Mutating a minibinder against a BP74 N-terminal domain-containing protein

The target is a BP74 N-terminal domain-containing protein from Actinomycetes.

Target sequence: MRRITTRIGTLAVTLLALTMGQSGQAGAAGDAAYFNMRDITGYNFVIEITRPEVIKEARDIVKSGEHKIVIGRIIKGPAFYNPQWDFHYNPDTISFADAAIEVCDATIPYVEDHLDEAGGPFLPGLYWCPWTGRLTEELTPR

Starting binder sequence: DDYEILKGAELLPNPDDPDAPPALLLAEFIFKDNRLVGIEYEEENPDPDVEFSEEYLEAALDELEEKMKERFPEYFQ

Computed backbone of the complex, before any changes:
Amino acid sequence: MRRITTRIGTLAVTLLALTMGQSGQAGAAGDAAYFNMRDITGYNFVIEITRPEVIKEARDIVKSGEHKIVIGRIIKGPAFYNPQWDFHYNPDTISFADAAIEVCDATIPYVEDHLDEAGGPFLPGLYWCPWTGRLTEELTPR
Amino acid sequence: DDYEILKGAELLPNPDDPDAPPALLLAEFIFKDNRLVGIEYEEENPDPDVEFSEEYLEAALDELEEKMKERFPEYFQ
């Protein structure tokens, strides 16, 4: 559920921001899309995304070349599109942000090497938000 | 058209059970004329029955705002 709070700055706090484009439409189920993420270690990691609004956002990020942090919950186990890693993002949980809390930050190989520890103090809730990861391209499925 | 948006994310521990999985707080910080005018936010809960008090959410948003100020000081003038 989306909520809004007003921050009171100096004198001219305007309420018009509260009326701007708040409606969204839940997307119908559709085909998944696949994106490559590369982090500072130089490794690649494939992300599957299933929510249509998130797929559109990912495409915009790739087109613009902006660096957004990928956030989502990981699943301990391989996916066919990500065969070199023993984990993958749950495709229904992907979000993007300009800043994220440090506790979910880890490089791709660090997560791989500490996967049995994930979900406790390391990567609480299995959330992973690699600060140095950036989307590089959309991948065409076979 | 005159607004700028930055997105922040933070994990919310369950205040009644710190061992439970946290929720994800996603917030859009909305700026006009280098001033923060509003925050549009939602939490994504692994347990949809978990409820966060307004006080807890406001404290989390204040903490996230401080992180945004540190990372993007040019927006907070």
């Amino acid at each position: 559920m989306r909520r809004i709070t007003t921050r009171i700055g100096t004198l001219a706090v305007t309420l018009l921001a509260l009326t701007m484009g708040q409606s969204g439409q839940a997307g119908a189920a559709g085909d998944a899309a696949y994106f490559n993420m590369r982090d500072i270690t130089g490794y690649n990691f494939v992300i599957e995304i299933t929510r249509p609004e998130v797929i559109k956002e990912a495409r915009d990020i790739v087109k613009s070349g902006e660096h957004k942090i990928v956030i989502g919950r990981i699943i301990k186990g391989p996916a066919f599109y990500n065969p070199q890693w023993d984990f993958h993002y749950n495709p229904d949980t992907i979000s993007f942000a300009d800043a994220a809390i440090e506790v979910c930050d880890a490089t791709i190989p660090y997560v791989e090497d500490h996967l049995d520890e994930a979900g406790g103090p390391f990567l609480p809730g299995l959330y992973w938000c690699p600060w140095t990861g950036r989307l590089t391209e959309e991948l065409t499925p076979r | 058209d005159d607004y700028e948006i930055l997105k922040g994310a933070e994990l919310l521990p369950n205040p009644d059970d710190p061992d439970a999985p946290p929720a994800l707080l996603l917030a859009e910080f909305i700026f006009k004329d280098n001033r923060l005018v509003g925050i549009e936010y939602e939490e994504e809960n692994p347990d949809p029955d978990v409820e966060f008090s307004e006080e807890y959410l406001e404290a989390a948003l204040d903490e996230l705002e401080e992180k945004m100020k540190e990372r993007f000081p040019e927006y907070f003038q």

Every structure and outcome here is computed by a prediction model rather than measured in an experiment.

1. The first variant makes two mutations in the starting binder, R35S and P46W. R35 rests against target T10, while P46, in a loop, only grazes target R73. The modelled interaction is essentially unchanged, so the starting design stays as the parent sequence. W46 lies against target R73, S35 has no lasting contact, and binder E58 loses its salt bridge to target R7. The gains and losses may cancel, or may all matter little.

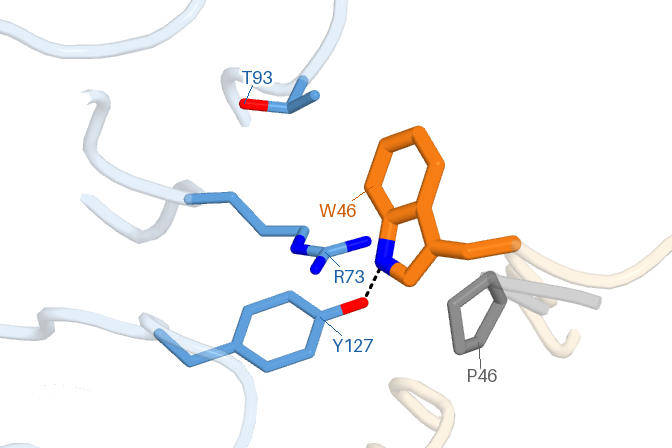
P46W with target R73, T93 and Y127; in the close-ups, the old side chain is gray, the new one orange and the target's residues blue. Here and below, any dashes link polar atoms that lie close in one sampled model; the text counts only contacts that most of the models share.

2. E10I alters a residue in the binder's first strand that lies against target I101. This variant is predicted to bind better, and I10 enters the parent sequence. The isoleucine touches the same partner, and binder E63 now reaches it too. A branched hydrocarbon probably suits this nonpolar neighbor better than a carboxylate does, and it also favors strand geometry.

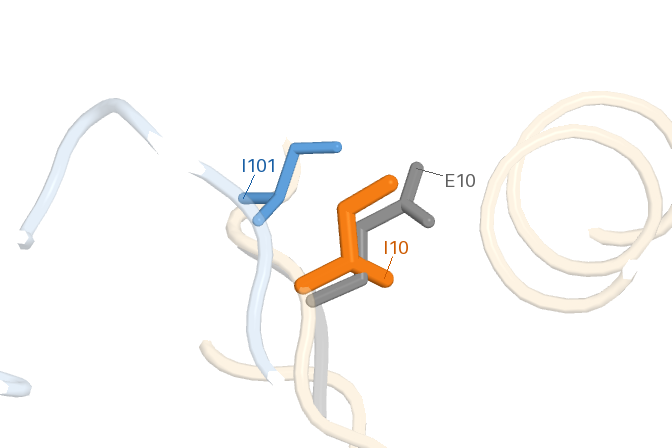
E10I beside target I101.

3. P21H comes with E40Y. P21 brushes target G125, while E40, in the third strand, contacts target R2 and I4 and forms a salt bridge with that arginine. The variant scores below the parent sequence and is set aside. H21 sits more fully against G125 and Y40 keeps both neighbors, but binder positions 40 and 42 both lose their salt bridges to target R2. A new one between binder E44 and target R51 apparently does not compensate.

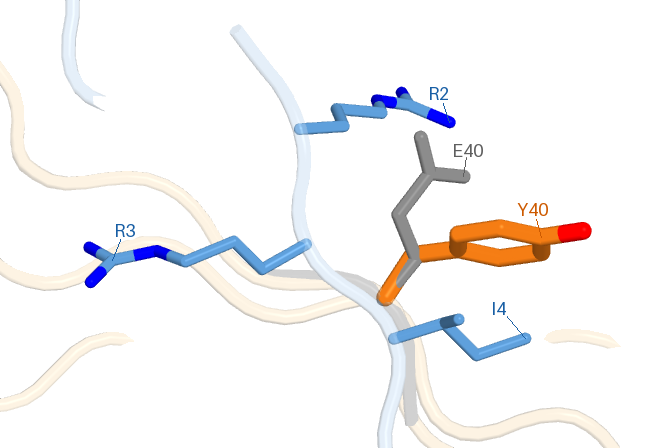
E40Y with target R2, R3 and I4, the old binder laid onto the new pose.

4. Next are P22H and E43D. The loop residue P22 sits against target P124 and G125, and E43 pairs with target R3. The modelled interaction gets weaker, and neither mutation is kept. H22 touches only P124, and the shorter D43 hardly reaches R3. Binder L11 and M68 also lose touch with target P124 and A99, respectively. Either a poorer loop fit or the shortened acid could be responsible.

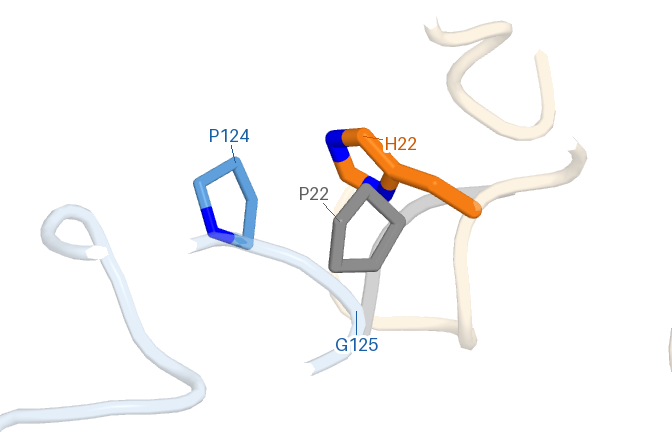
P22H beside target P124 and G125.

5. E43I and K67F each remove a charge. E43 forms a salt bridge with target R3; K67, on the binder's helix, forms one with target E102 and leans on target W131. The pair is expected to help, and both join the parent sequence. The binder settles differently, with F67 covering target A99, A100, I101 and W131, while I43 just grazes target M20. Several contacts with the target's N-terminal segment disappear. Nonpolar burial around F67 is a plausible source of the gain, though the two mutations are not separated.

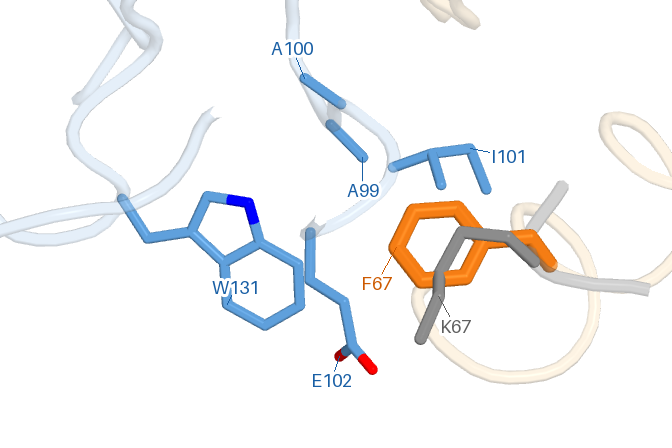
K67F among target A99, A100, I101, E102 and W131.

6. L61G and M68F both fall in the helix, where L61 lightly touches target R7 and M68 rests on target A99. This variant is predicted to bind far worse and is dropped. The binder shifts, F68 still meets A99, and G61 has no stable partner. These contacts explain little. Glycine may destabilize the helix, or the rigid phenyl ring may fit poorly where methionine could bend.

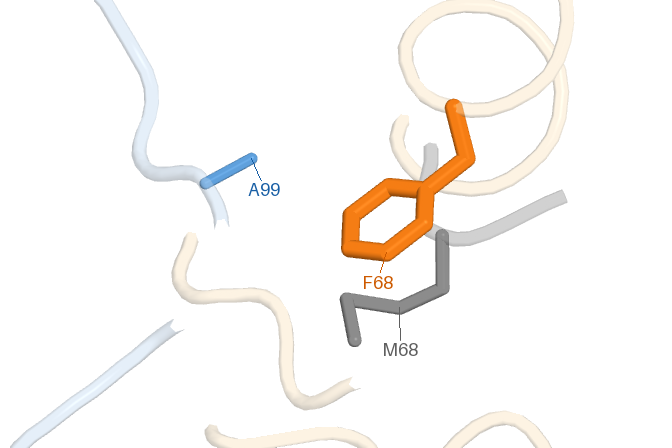
M68F beside target A99.

7. L11R and F72K put positive charges in place of two hydrophobic residues. L11 contacts target V103 and Y127, and F72 contacts target D98 and A99. The variant scores far below the parent sequence, which is retained. The model cannot place this binder reliably, so no new contacts can be read. Burying charge against nonpolar groups is costly, which is a likely problem at either position.

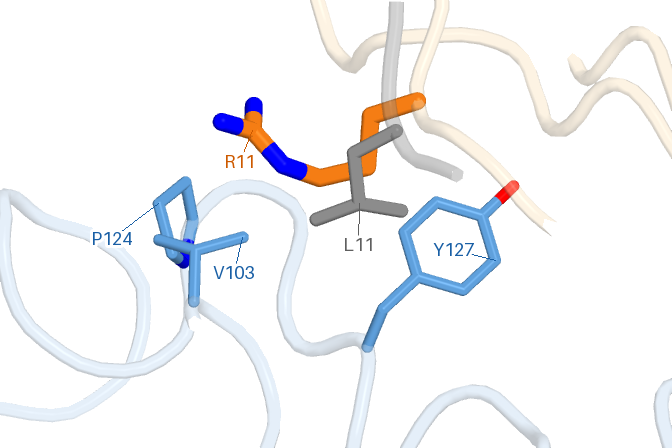
L11R with target V103, P124 and Y127.

8. K7Y is paired with L57F. Binder K7 forms a salt bridge with target E57, lies against target A97 and hydrogen-bonds through its backbone to target D98 and A99; binder L57 has no regular partner. The modelled interaction weakens, and the pair is discarded. In a shifted pose, Y7 keeps the backbone bonds and the A97 contact but loses the salt bridge, and binder M68 leaves target A99. F57 stays off the target. The missing charge is a reasonable suspect, although F57 could act through the fold.

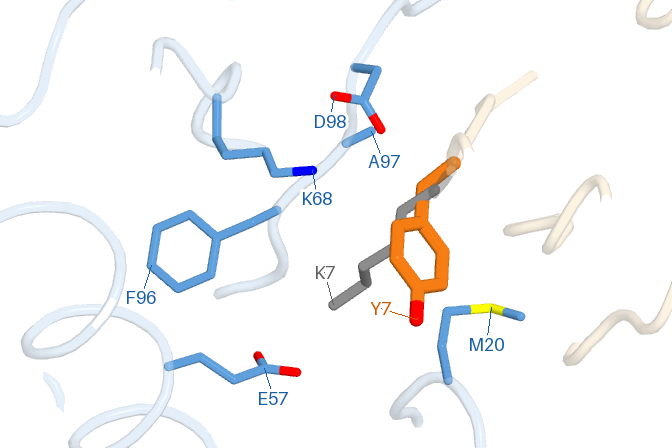
K7Y with nearby target residues, including E57, F96, A97 and D98.

9. K7N removes the same lysine, this time alongside L24F, whose leucine in the second strand touches target I71 and Y127. The variant is predicted to bind worse and is not carried forward. N7 preserves the backbone bonds but gives up the salt bridge to target E57. F24 adds target S95, and the repositioned binder gains contacts with target I101 and Y127 while its M68 loses target A99. Two different neutral replacements now point toward a need for positive charge at position 7, though neither is tested alone.

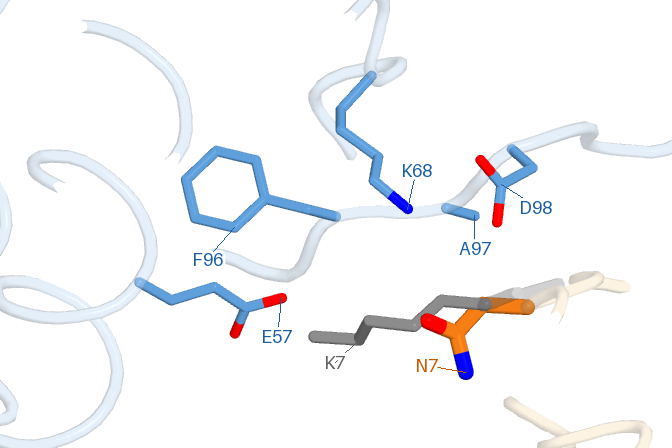
K7N with target E57, K68, F96, A97 and D98.

10. I10E restores the original glutamate beside target I101, and R71H replaces an arginine that skims target A99 and W131. The variant scores level with the parent sequence, so I10 and R71 stay. The pose moves, E10 still touches I101, and H71 settles against W131. That ring contact might offset the loss of isoleucine, or the benefit seen in variant 2 may depend on the surrounding sequence.

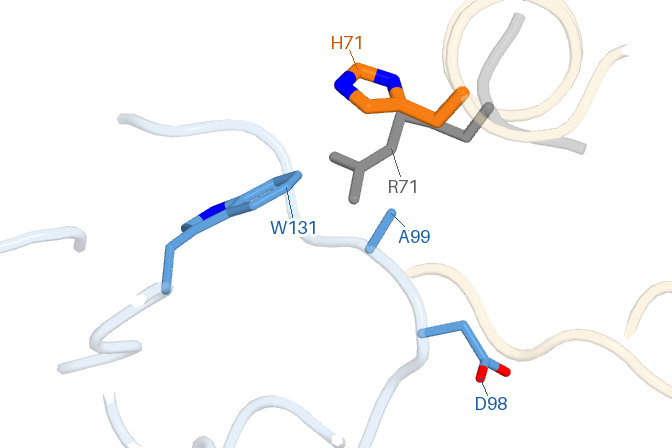
R71H near target D98, A99 and W131.

11. R35F and E58M follow. By now R35 has no persistent target contact, while E58 lies against target L11. The predicted binding hardly changes, and neither mutation is adopted. The binder moves, and neither new side chain finds a steady partner. Extra hydrophobic surface seems to offer little when it has nothing to cover.

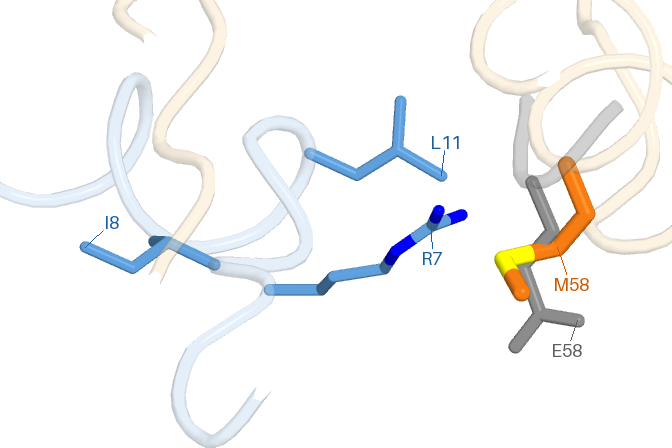
E58M near target R7, I8 and L11.

12. L24W enlarges the residue touching target I71 and Y127, while I43D replaces one that only brushes target M20. The modelled interaction gets much weaker, leaving the parent sequence in place. W24 adds target C104, and in the altered pose binder D43 and I39 form backbone hydrogen bonds with target M1 and T5, respectively. More contacts need not mean a better fit. Tryptophan may crowd its site, but aspartate, a poor strand former also present in variant 4, could contribute.

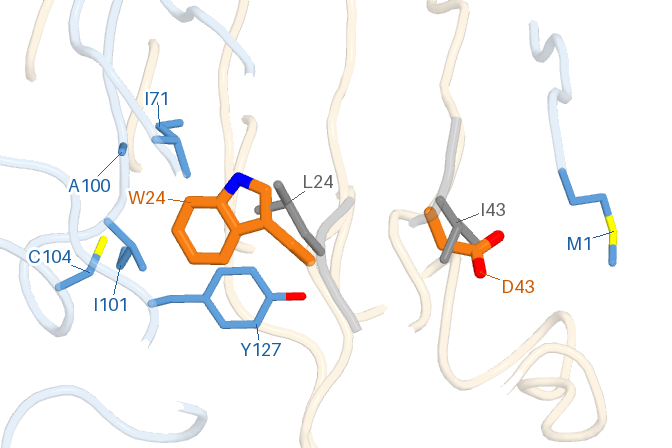
L24W and I43D with target M1, I71, C104, Y127 and neighbors, the old binder laid onto the new pose.

13. K7R changes the side chain paired with target E57, and F67M changes the one covering target A99, A100, I101 and W131. The variant scores above the parent sequence, and both mutations are carried forward. Binder R7 retains the lysine's contacts and adds a hydrogen bond to the backbone of target F96. As the binder shifts, M67 keeps only A99 and A100, and binder M68 and F72 lose target A99. Arginine's broad guanidinium group, able to serve two partners, may account for the gain, but methionine's share is unknown.

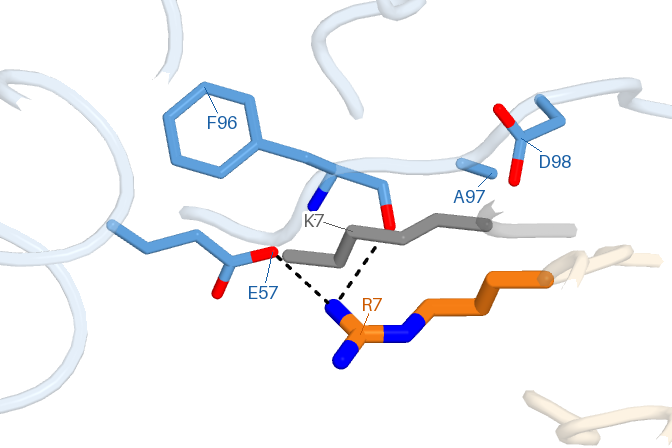
K7R with target E57, F96, A97 and D98.

14. E44D shortens a third-strand residue that hydrogen-bonds to target Y127. The mutation is expected to make little difference and is not kept. D44 retains that bond and adds a salt bridge with target R73. The pose changes, bringing binder M67 onto target I101 and breaking the salt bridge between binder D62 and target R2. One ion pair may simply stand in for another.

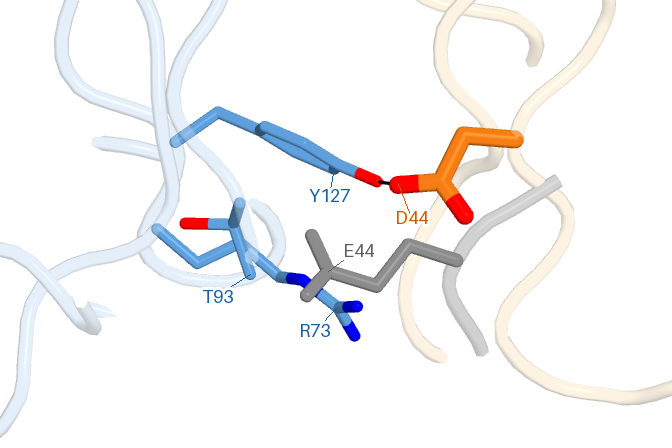
E44D with target R73, T93 and Y127.

15. E44I removes the group that bonds to target Y127, and E65L replaces a helix residue with no steady partner. The modelled interaction stays about as strong, and the parent sequence stands. With the binder repositioned, I44 touches target R3 and L65 stays clear of the target. Binder M68 regains target A99, while D62 loses target R2. The hydrogen bond from position 44 appears dispensable.

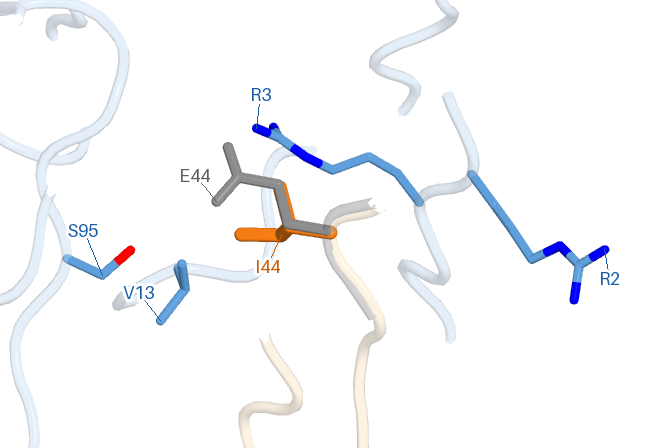
E44I with target R2, R3, V13 and S95, the old binder laid onto the new pose.

16. E42W and E44F introduce aromatic rings into the third strand, where E42 has no lasting contact and E44 bonds to target Y127. The variant scores about even with the parent sequence and is left behind. The pose shifts and binder M68 meets target A99, but W42 finds no stable partner and F44 only skims target R51, S95 and Y127. Position 44 accepts acidic, aliphatic and aromatic residues, which suggests a loosely constrained edge of the interface.

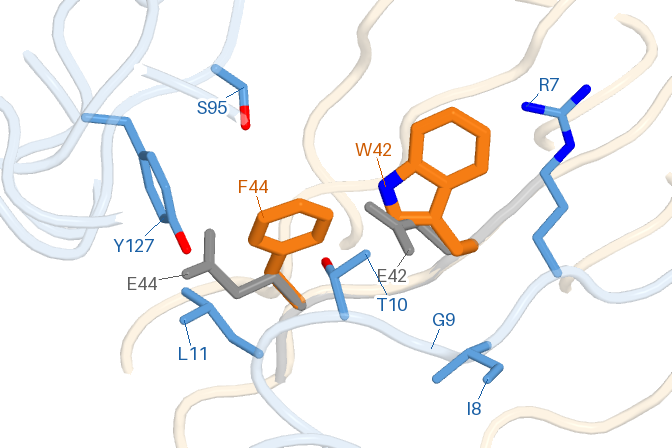
E42W and E44F with target R7 through L11, S95 and Y127, the old binder laid onto the new pose.

17. A9I is combined with E58W. A9 sits against target A100 and makes backbone hydrogen bonds to target A99 and I101; E58 grazes target R2 and R3. The pair is expected to hurt badly and is rejected. I9 keeps those contacts and reaches target I71, which binder L24 no longer touches, while W58 meets target T6. The binder shifts, and its D62 loses target R2. Isoleucine may wedge into space that alanine leaves for L24, though the tryptophan cannot be excluded.

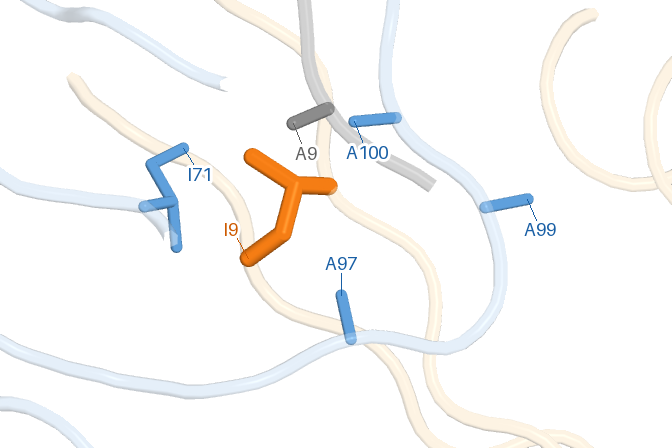
A9I among target I71, A97, A99 and A100.

18. L6I swaps isomers at a first-strand position resting on target D98. The predicted binding is much the same, so L6 remains. I6 makes only slight contact with D98, and in the shifted pose binder F72 gains target A99 while D62 loses target R2. The exact shape of this side chain seems to matter little.

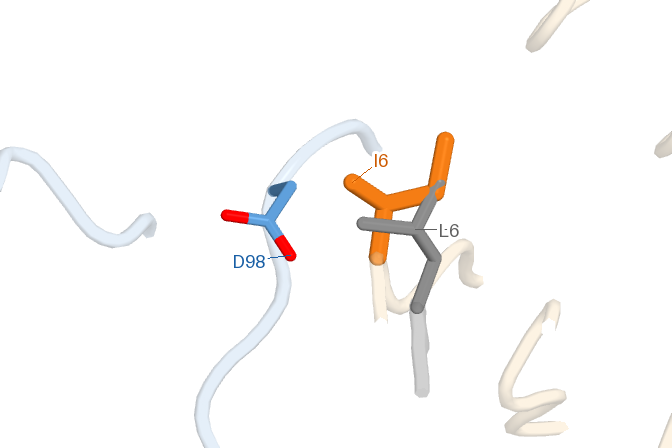
L6I beside target D98.

19. I39V and L61P alter two residues that both lie against target R2. The modelled interaction gets weaker, and neither is retained. The binder moves, both new residues lack steady contacts, and its D62 loses the salt bridge to R2. That bridge also vanishes in neutral variants, so it is an unlikely sole cause. Proline may disrupt the helix, as suspected for glycine in variant 6, though the smaller valine could also contribute.

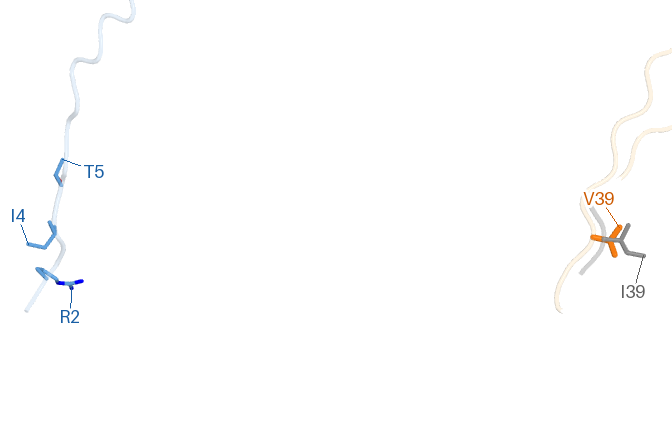
I39V with target R2, I4 and T5.

The best design overall is variant 13, which carries K7R, E10I, E43I and K67M. It is predicted to bind far better than the starting design, and its interface is modelled with confidence.

Final binder sequence: DDYEILRGAILLPNPDDPDAPPALLLAEFIFKDNRLVGIEYEIENPDPDVEFSEEYLEAALDELEEMMKERFPEYFQ

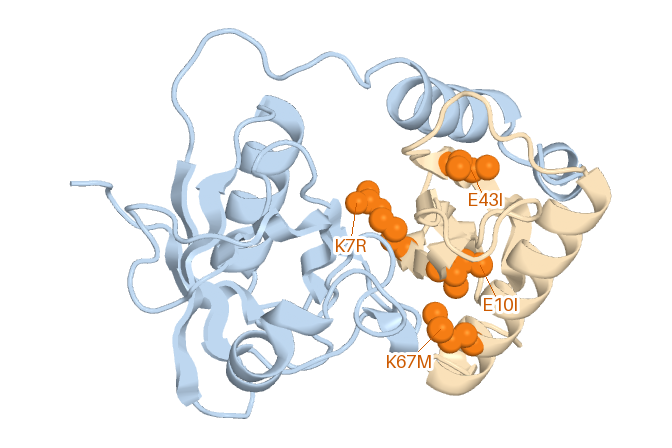
The whole final complex, with the target pale blue, the binder pale orange and the side chains that differ from the start as orange spheres.

The predictions favor a binder whose first strand pairs, backbone to backbone, with target D98, A99 and I101. Along that strand, they favor a long positive side chain at position 7, with arginine reaching both target E57 and the F96 backbone. Position 9 appears best kept small, and isoleucine at 10 suits target I101, although its advantage may depend on context. Binder L11, P22 and L24 together cover target I71, V103, P124, G125 and Y127. On the other side, a nonpolar residue at binder position 67 covers target A99 and A100, with F72 nearby against target D98.

The predictions disfavor variants with neutral residues at binder position 7, charge at 11 and 72, extra bulk at 9 or 24, aspartate at 43, or helix-breaking residues at 61. Each warning comes from paired mutations and is therefore an inference. Binder positions 35 and 44 are tolerant, and contacts with the target's N-terminal segment change from pose to pose. The more consistent features to preserve are the paired strand, its anchoring charge and the close-fitting nonpolar side chains around it.